# Designing a minibinder for a Sphingomonadales DUF1311 protein

The target is a DUF1311 domain-containing protein from Sphingomonadales.

Target sequence: MILLTLLAAAQTQTIDCDNAVTQSAMTQCARQSFAKADALLNAEYRQTMAIMRKLDAEPGSHPAGDTRPGYAAALTEAQRAWIAFRDAHCRTMGYQMRGGSAEPMLVWGCRETLTRDRTEQLIDLRKN

Starting binder sequence: MTFLKFLLSLEGSDMDALRKVIYILDNDPEVAARLLSIFQQFRAVLDATPDDDEEGKERRRELAAEFIRVAAEAIDELDAQ

All structures and outcomes here are computed predictions, untested by experiment.

## Binder helices 2, 3 and 4

Q: True or false: E58R is predicted to cost the binder some binding.

A: False; predicted binding is retained. Neither glutamate nor arginine at this helix 4 position keeps steady contact with the target. The starting design remains the incumbent, the best design so far and the basis for the next round.

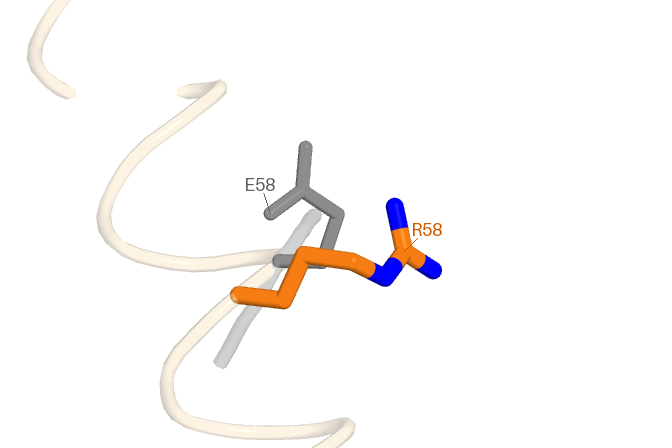
E58R, with no target residue near enough to draw; close-ups show old side chains in gray, new ones in orange and target residues in blue. Here and below, any dashes link polar atoms that lie close in one sampled model; the text follows the consensus of the predictions, so the two can differ.

Q: After I22L, does the modelled binder bind more or less avidly?

A: Apparently neither, so the edit is dropped. Both isomers reach from helix 2 to target Gln23 and Met105, though binder Leu8 loses touch with target Leu106.

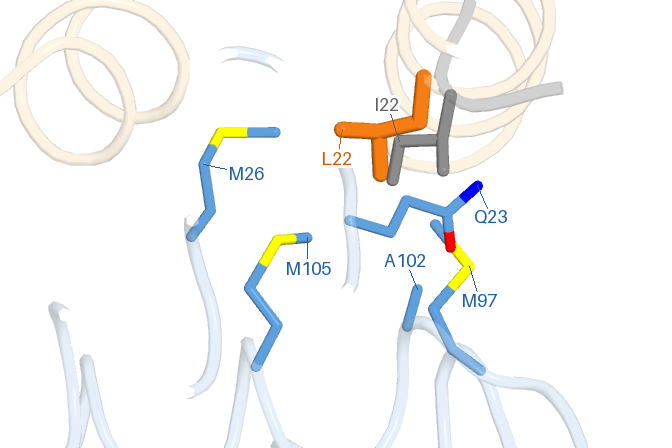
I22L beside target Gln23, Met97 and Met105.

Q: Is the target expected to be bound less tightly after R19L and F39K?

A: Yes, less tightly in the prediction. In the incumbent, Arg19 (helix 2) grazes target Gln96 and Met97, and Phe39 (helix 3) grazes target Asp18. The variant cannot be placed reliably, and these faint contacts do not explain the loss.

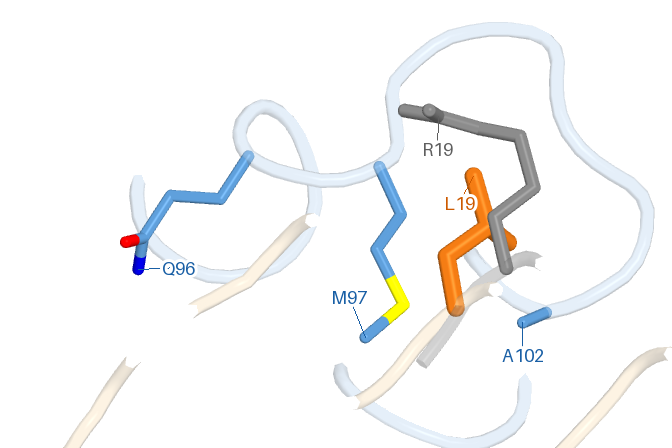
R19L near target Gln96, Met97 and Ala102.

Q: Would M15I make the binder better?

A: Probably not; its predicted binding looks unchanged. Binder Met15, on helix 2, rests against target Gln96 and Met97. The variant's placement is uncertain, so isoleucine's contacts are unknown. Methionine stays.

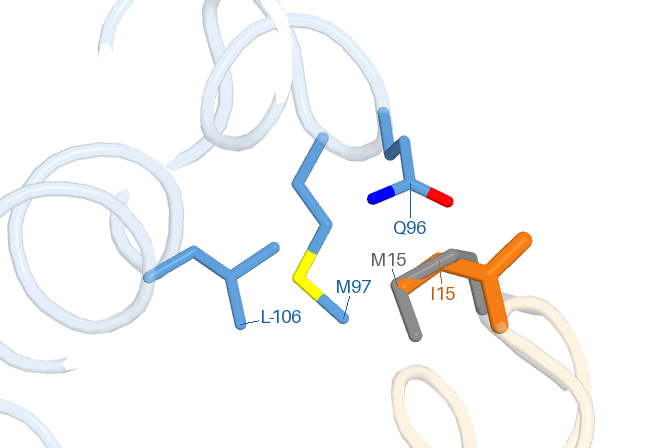
M15I near target Gln96, Met97 and Leu106.

## The target loop around Val21

Q: Is F3W likely to strengthen binding?

A: No, it is predicted to weaken it. Binder Phe3, on helix 1, leans on target Val21. Tryptophan's larger ring may fit poorly against this loop, but there is no dependable pose to confirm that.

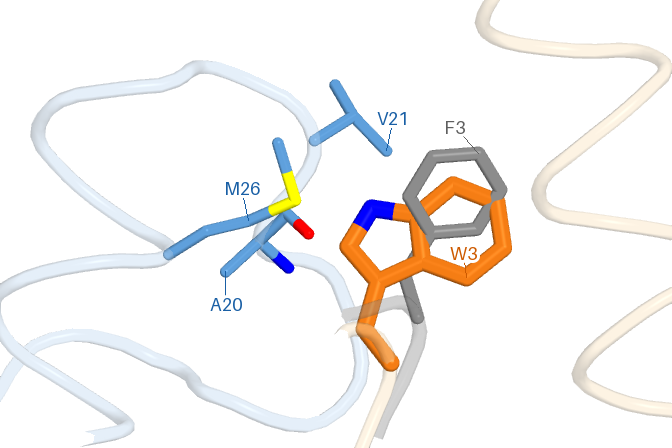
F3W beside target Ala20, Val21 and Met26.

Q: Pick the word for predicted binding with F3Y and R43N: stronger or weaker?

A: Weaker. Besides altering the ring next to target Val21, this round removes binder Arg43 (helix 3), which lies against target Asp18 and hydrogen-bonds to its backbone and to target Asn19. Asparagine may be too short to substitute, but the pose is uncertain and the edits are not separated.

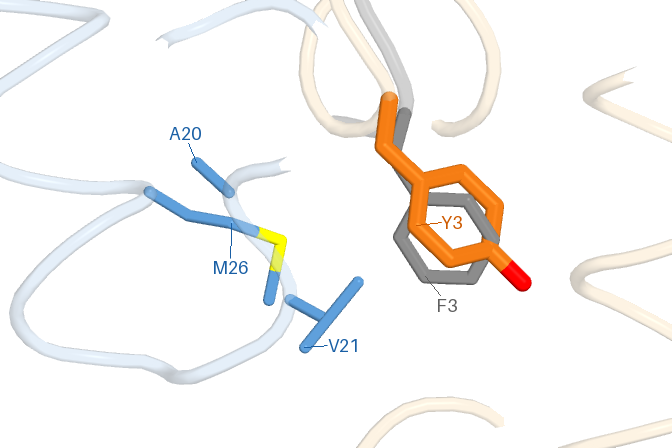
F3Y beside target Ala20, Val21 and Met26.

Q: True or false: M15I with R43K is expected to cost some binding.

A: True, predicted binding drops, and no clear pose emerges. Since M15I alone is neutral, suspicion falls on R43K or the combination. In this design, lysine may fail to replace arginine's hydrogen bonds to target Asp18 and Asn19.

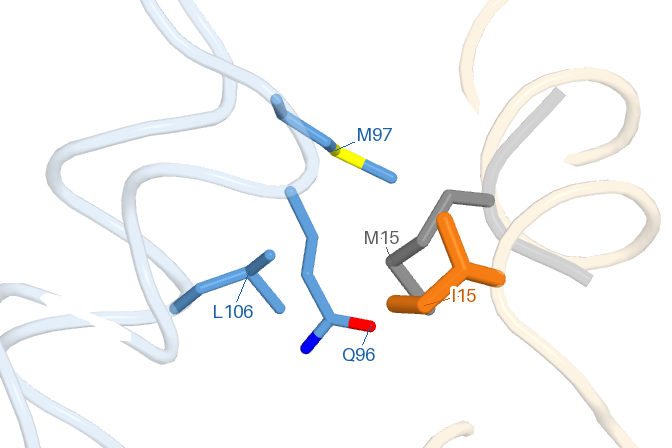
M15I with target Gln96, Met97 and Leu106.

Q: After D26T, L36Y and Q40M, is modelled binding more or less avid?

A: Less avid, it seems. The incumbent's Asp26 (helix 2) hydrogen-bonds to the backbone of target Gln23. On helix 3, its Leu36 touches target Asn19 and Val21, and its Gln40 hydrogen-bonds to that asparagine. Lost polar contacts or added bulk could be responsible, but the variant's placement is unresolved.

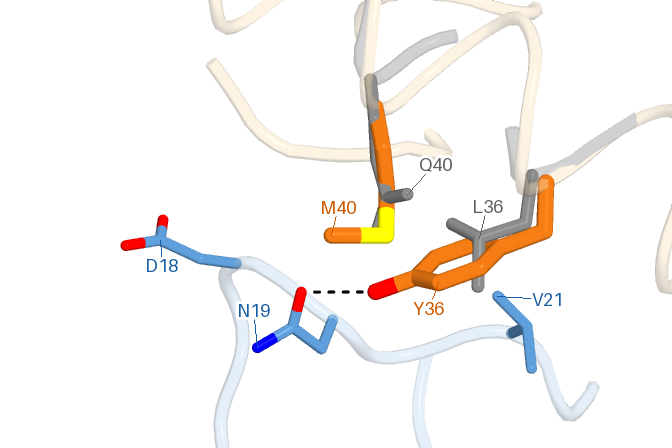
L36Y and Q40M near target Asp18, Asn19 and Val21.

## The target helices around Met26 and Met105, and the adjoining loop

Q: Is the target predicted to be held less tightly after L4R, I38T and R43K?

A: No, more tightly in the model, and all three edits enter the new incumbent. On helix 1, binder Leu4 touches target Met26 and Met105. Arg4 keeps both, adds target Cys29 and Ala30, and forms a salt bridge with target Glu112. Arginine plausibly suits this spot because its hydrocarbon stem covers nonpolar surface while its charged tip reaches the acid.

Binder position 38 has no steady contact before or after, and Lys43 gives up arginine's hold on the target loop. Binder Ile22 shifts from target Met105 to Ala102, and binder Asp26 from target Gln23 to Ser101. L4R is an appealing explanation, but no variant isolates it.

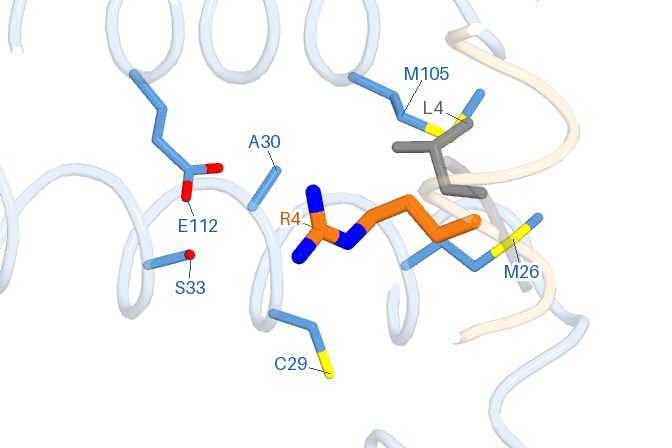
L4R among target Met26, Cys29, Ala30, Met105 and Glu112.

Q: Would F3Y alone improve this incumbent?

A: Probably not; computed binding looks the same, and Phe3 stays in the binder. Tyrosine meets target Val21 just as phenylalanine does, suggesting that the hydroxyl is tolerated but adds little.

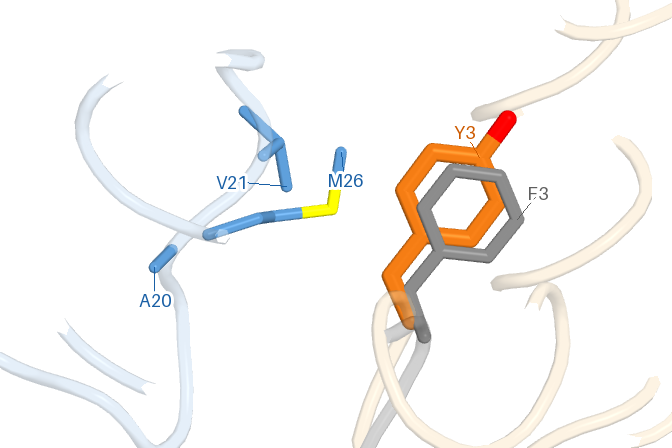
F3Y facing target Ala20, Val21 and Met26.

Q: Are L8F and L25V likely to strengthen binding?

A: No, the prediction is neutral, and neither is kept. Binder position 8 (helix 1) contacts target Met105 and Leu106 with either side chain. Position 25 (helix 2) still skims target Val21 and Met26, though no longer Gln23. Binder Phe3 and Leu36 gain target Met26 and Asn19 respectively, while binder Arg19 loses target Met97.

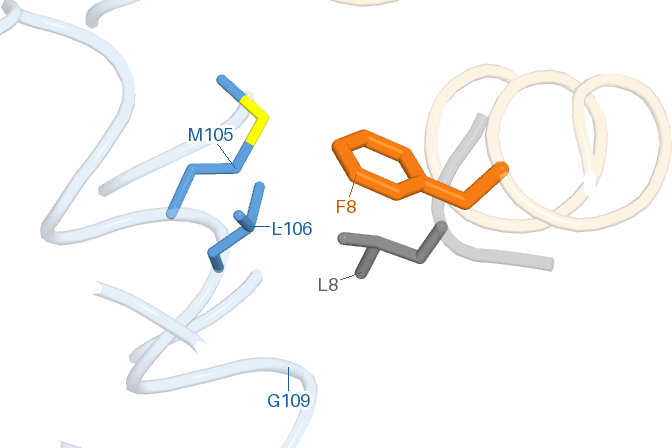
L8F beside target Met105, Leu106 and Gly109.

Q: Which describes the I22W variant's predicted binding: stronger or weaker?

A: Weaker. Tryptophan keeps isoleucine's contacts with target Gln23, Met97 and Ala102 and adds Met105, and the binder gains hydrogen bonds to the target backbone at Asp18 and Gln23. However, binder Arg4, Leu7 and Leu8 lose target Cys29, Met26 and Met105 respectively. The bulky ring may nudge helix 1 out of its seat.

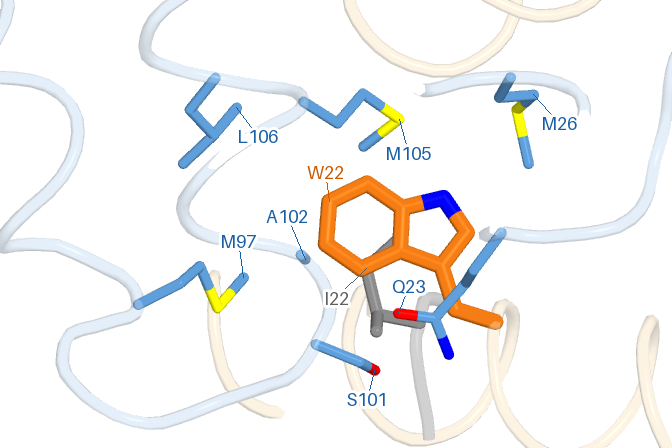
I22W among target Gln23, Met97, Ala102 and Met105.

Q: True or false: L7V, L25Q and L36W together reduce predicted binding.

A: True, some is lost. On helix 1, the shorter Val7 gives up leucine's contact with target Met26, which may matter. Binder Gln25 turns a glancing contact into a hydrogen bond to the backbone of target Val21, binder Trp36 touches target Asn19 as well as Val21, and binder Phe3 reaches target Met26. Extra contacts do not guarantee improvement.

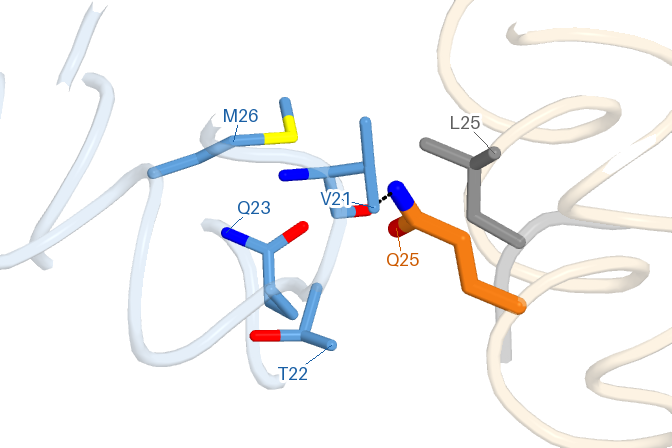
L25Q near target Val21, Thr22, Gln23 and Met26.

Q: After T2N, should we expect more or less avid binding?

A: Apparently neither; modelled binding is unchanged, and threonine stays. Either residue at this binder loop position only brushes target Cys17 and Asp18.

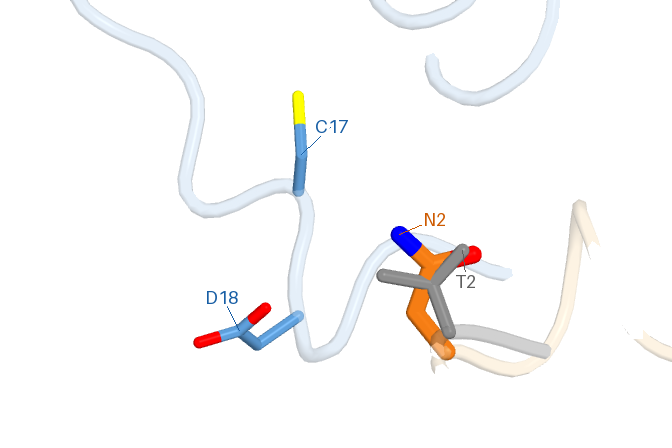
T2N beside target Cys17 and Asp18.

Q: Will the modelled grip on the target loosen after F3V, R4N and D26Q?

A: Yes, it is predicted to be far looser. The round replaces the ring against target Val21, the arginine spanning target Met26, Met105 and Glu112, and the aspartate bonded to target Ser101. Disturbing several anchors at once may explain the large drop, though no trustworthy pose shows what survives.

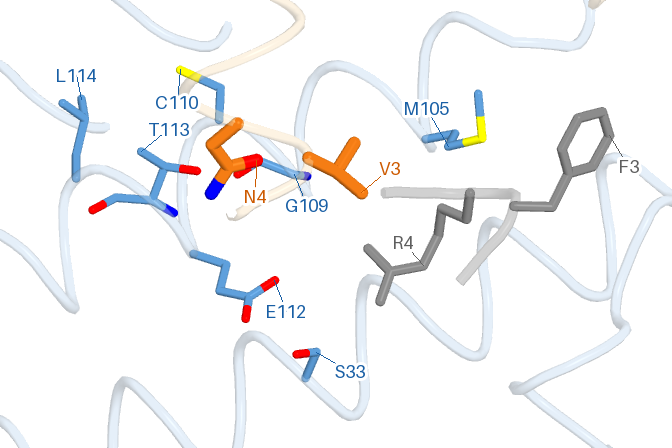
R4N and F3V, laid onto the earlier design's pose, with target Ser33, Met105, Gly109 and Glu112.

## Binder helix 2 and its junction with helix 1

Q: Would G12S, M15H and L25Y make the binder better?

A: Probably not; the prediction is far worse. In the incumbent, loop residue Gly12 has no steady target contact, Met15 lies against target Gln96 and Met97, and Leu25 skims target Val21, Gln23 and Met26. The new rings might crowd the interface, or the loop might need glycine's flexibility. With the pose unsettled, the cause remains open.

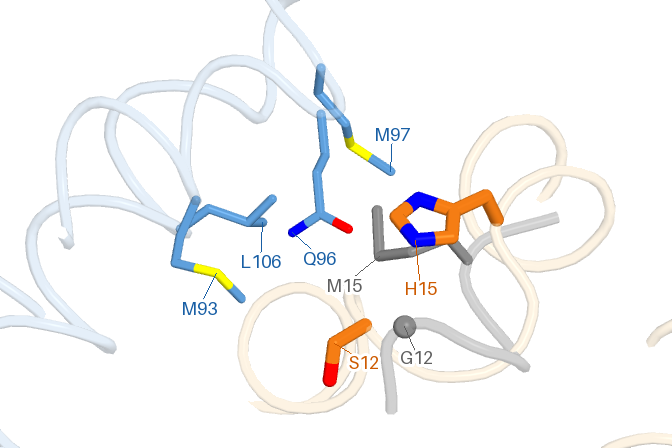
M15H and G12S, laid onto the earlier design's pose, with target Met93, Gln96, Met97 and Leu106.

Q: Are M15N and E58R likely to strengthen binding?

A: Yes, the predicted gain is large, and both join the incumbent. Binder Asn15 keeps methionine's contacts with target Gln96 and Met97 and adds a hydrogen bond to the Gln96 backbone. Binder Arg58 has no steady contact and is neutral alone in the starting design, so M15N is the likelier cause. A small amide may suit this accessible stretch of backbone.

Elsewhere, binder Thr2 settles against target Cys17 and Asp18, and binder Phe3 forms a backbone-to-backbone hydrogen bond with that aspartate. Binder Arg4 loses target Cys29, and binder Ile22 loses target Met97 and Ala102.

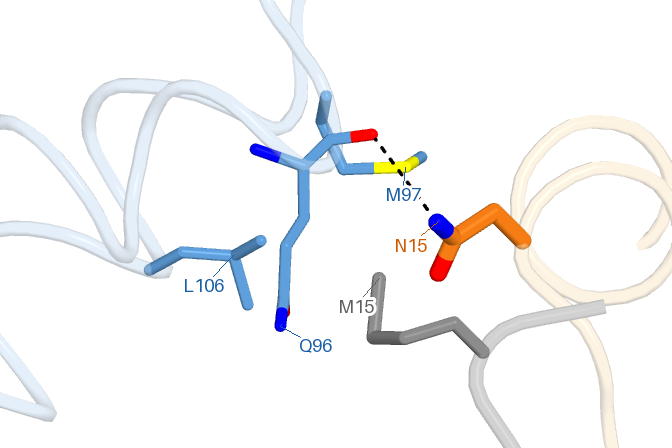
M15N beside target Gln96, Met97 and Leu106.

Q: Choose the word for the E11I variant's computed binding: stronger or weaker?

A: Stronger, and the edit is carried forward. Neither residue at this helix 1 position steadily touches the target, and binder Leu8 loses target Met105, so the contacts do not explain the gain.

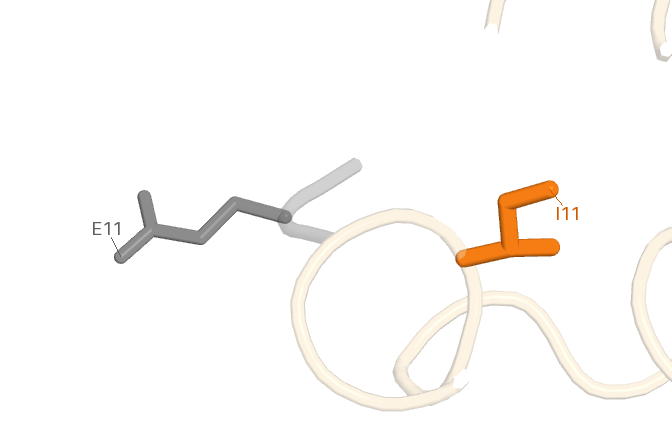
E11I, with the old binder laid onto the new pose and no target residue near enough to draw.

Q: True or false: I22L would cost this incumbent some predicted binding.

A: False; it is retained, and the incumbent stands. Isoleucine touches target Gln23. Leucine does too, adding a backbone hydrogen bond there and contact with target Met105, while binder Asp26 also gains contacts with target Gln23. The swap is thus neutral in both designs tried.

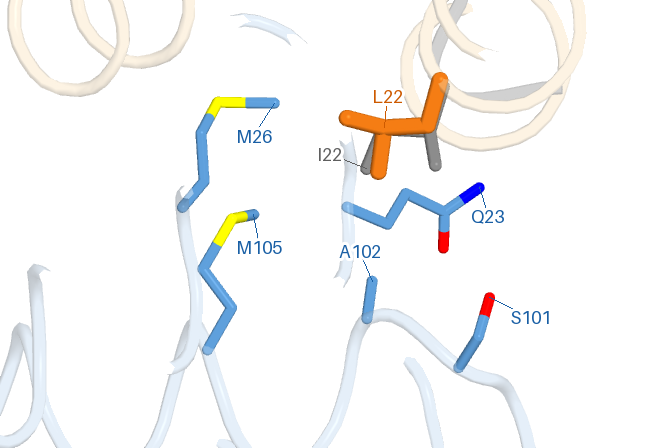
I22L among target Gln23, Met26, Ala102 and Met105.

## The whole interface

The best design overall carries L4R, E11I, M15N, I38T, R43K and E58R. It is predicted to bind far better than the start, with a confidently modelled interface.

Final binder sequence: MTFRKFLLSLIGSDNDALRKVIYILDNDPEVAARLLSTFQQFKAVLDATPDDDEEGKRRRRELAAEFIRVAAEAIDELDAQ

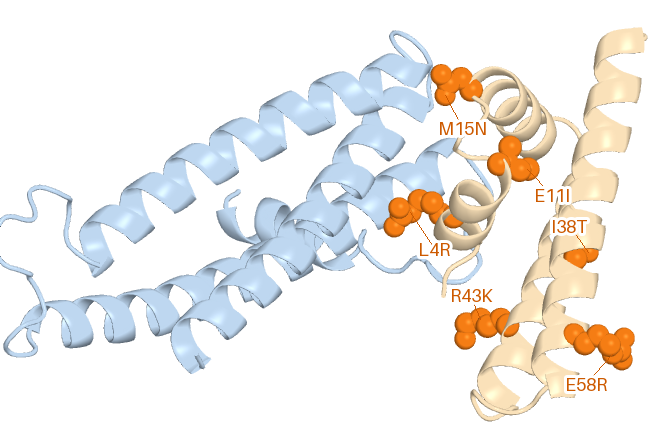
The final complex, with the target in pale blue, the binder in pale orange and side chains that differ from the start as orange spheres.

On binder helix 1, the predictions favor a single aromatic ring at position 3, against target Asn19, Val21 and Met26, with its backbone bonded to target Asp18. The best design has a long, positive side chain at position 4, crossing target Met26, Ala30 and Met105 to join binder Lys5 at target Glu112. Position 8 takes a hydrophobic residue, leucine or phenylalanine, against target Leu106.

On binder helix 2, they favor asparagine at 15 beside target Gln96, although its hydrogen bond is not evident in the final model, and isoleucine or leucine at 22 against target Gln23. Binder Arg19 rests on target Met97, and binder Asp26 bonds to the backbone of target Gln23. Binder Thr2, Leu36 and Gln40 help hold the target loop. Away from direct contact, isoleucine is favored over glutamate at 11.

The predictions argue against tryptophan at binder positions 3 and 22. With less certainty about individual edits, they also disfavor combinations that shorten positions 3 and 4 or position 7, put rings at 15 and 25 or at 36, or replace the polar side chains at 19, 26, 40 or 43 without a compensating gain elsewhere.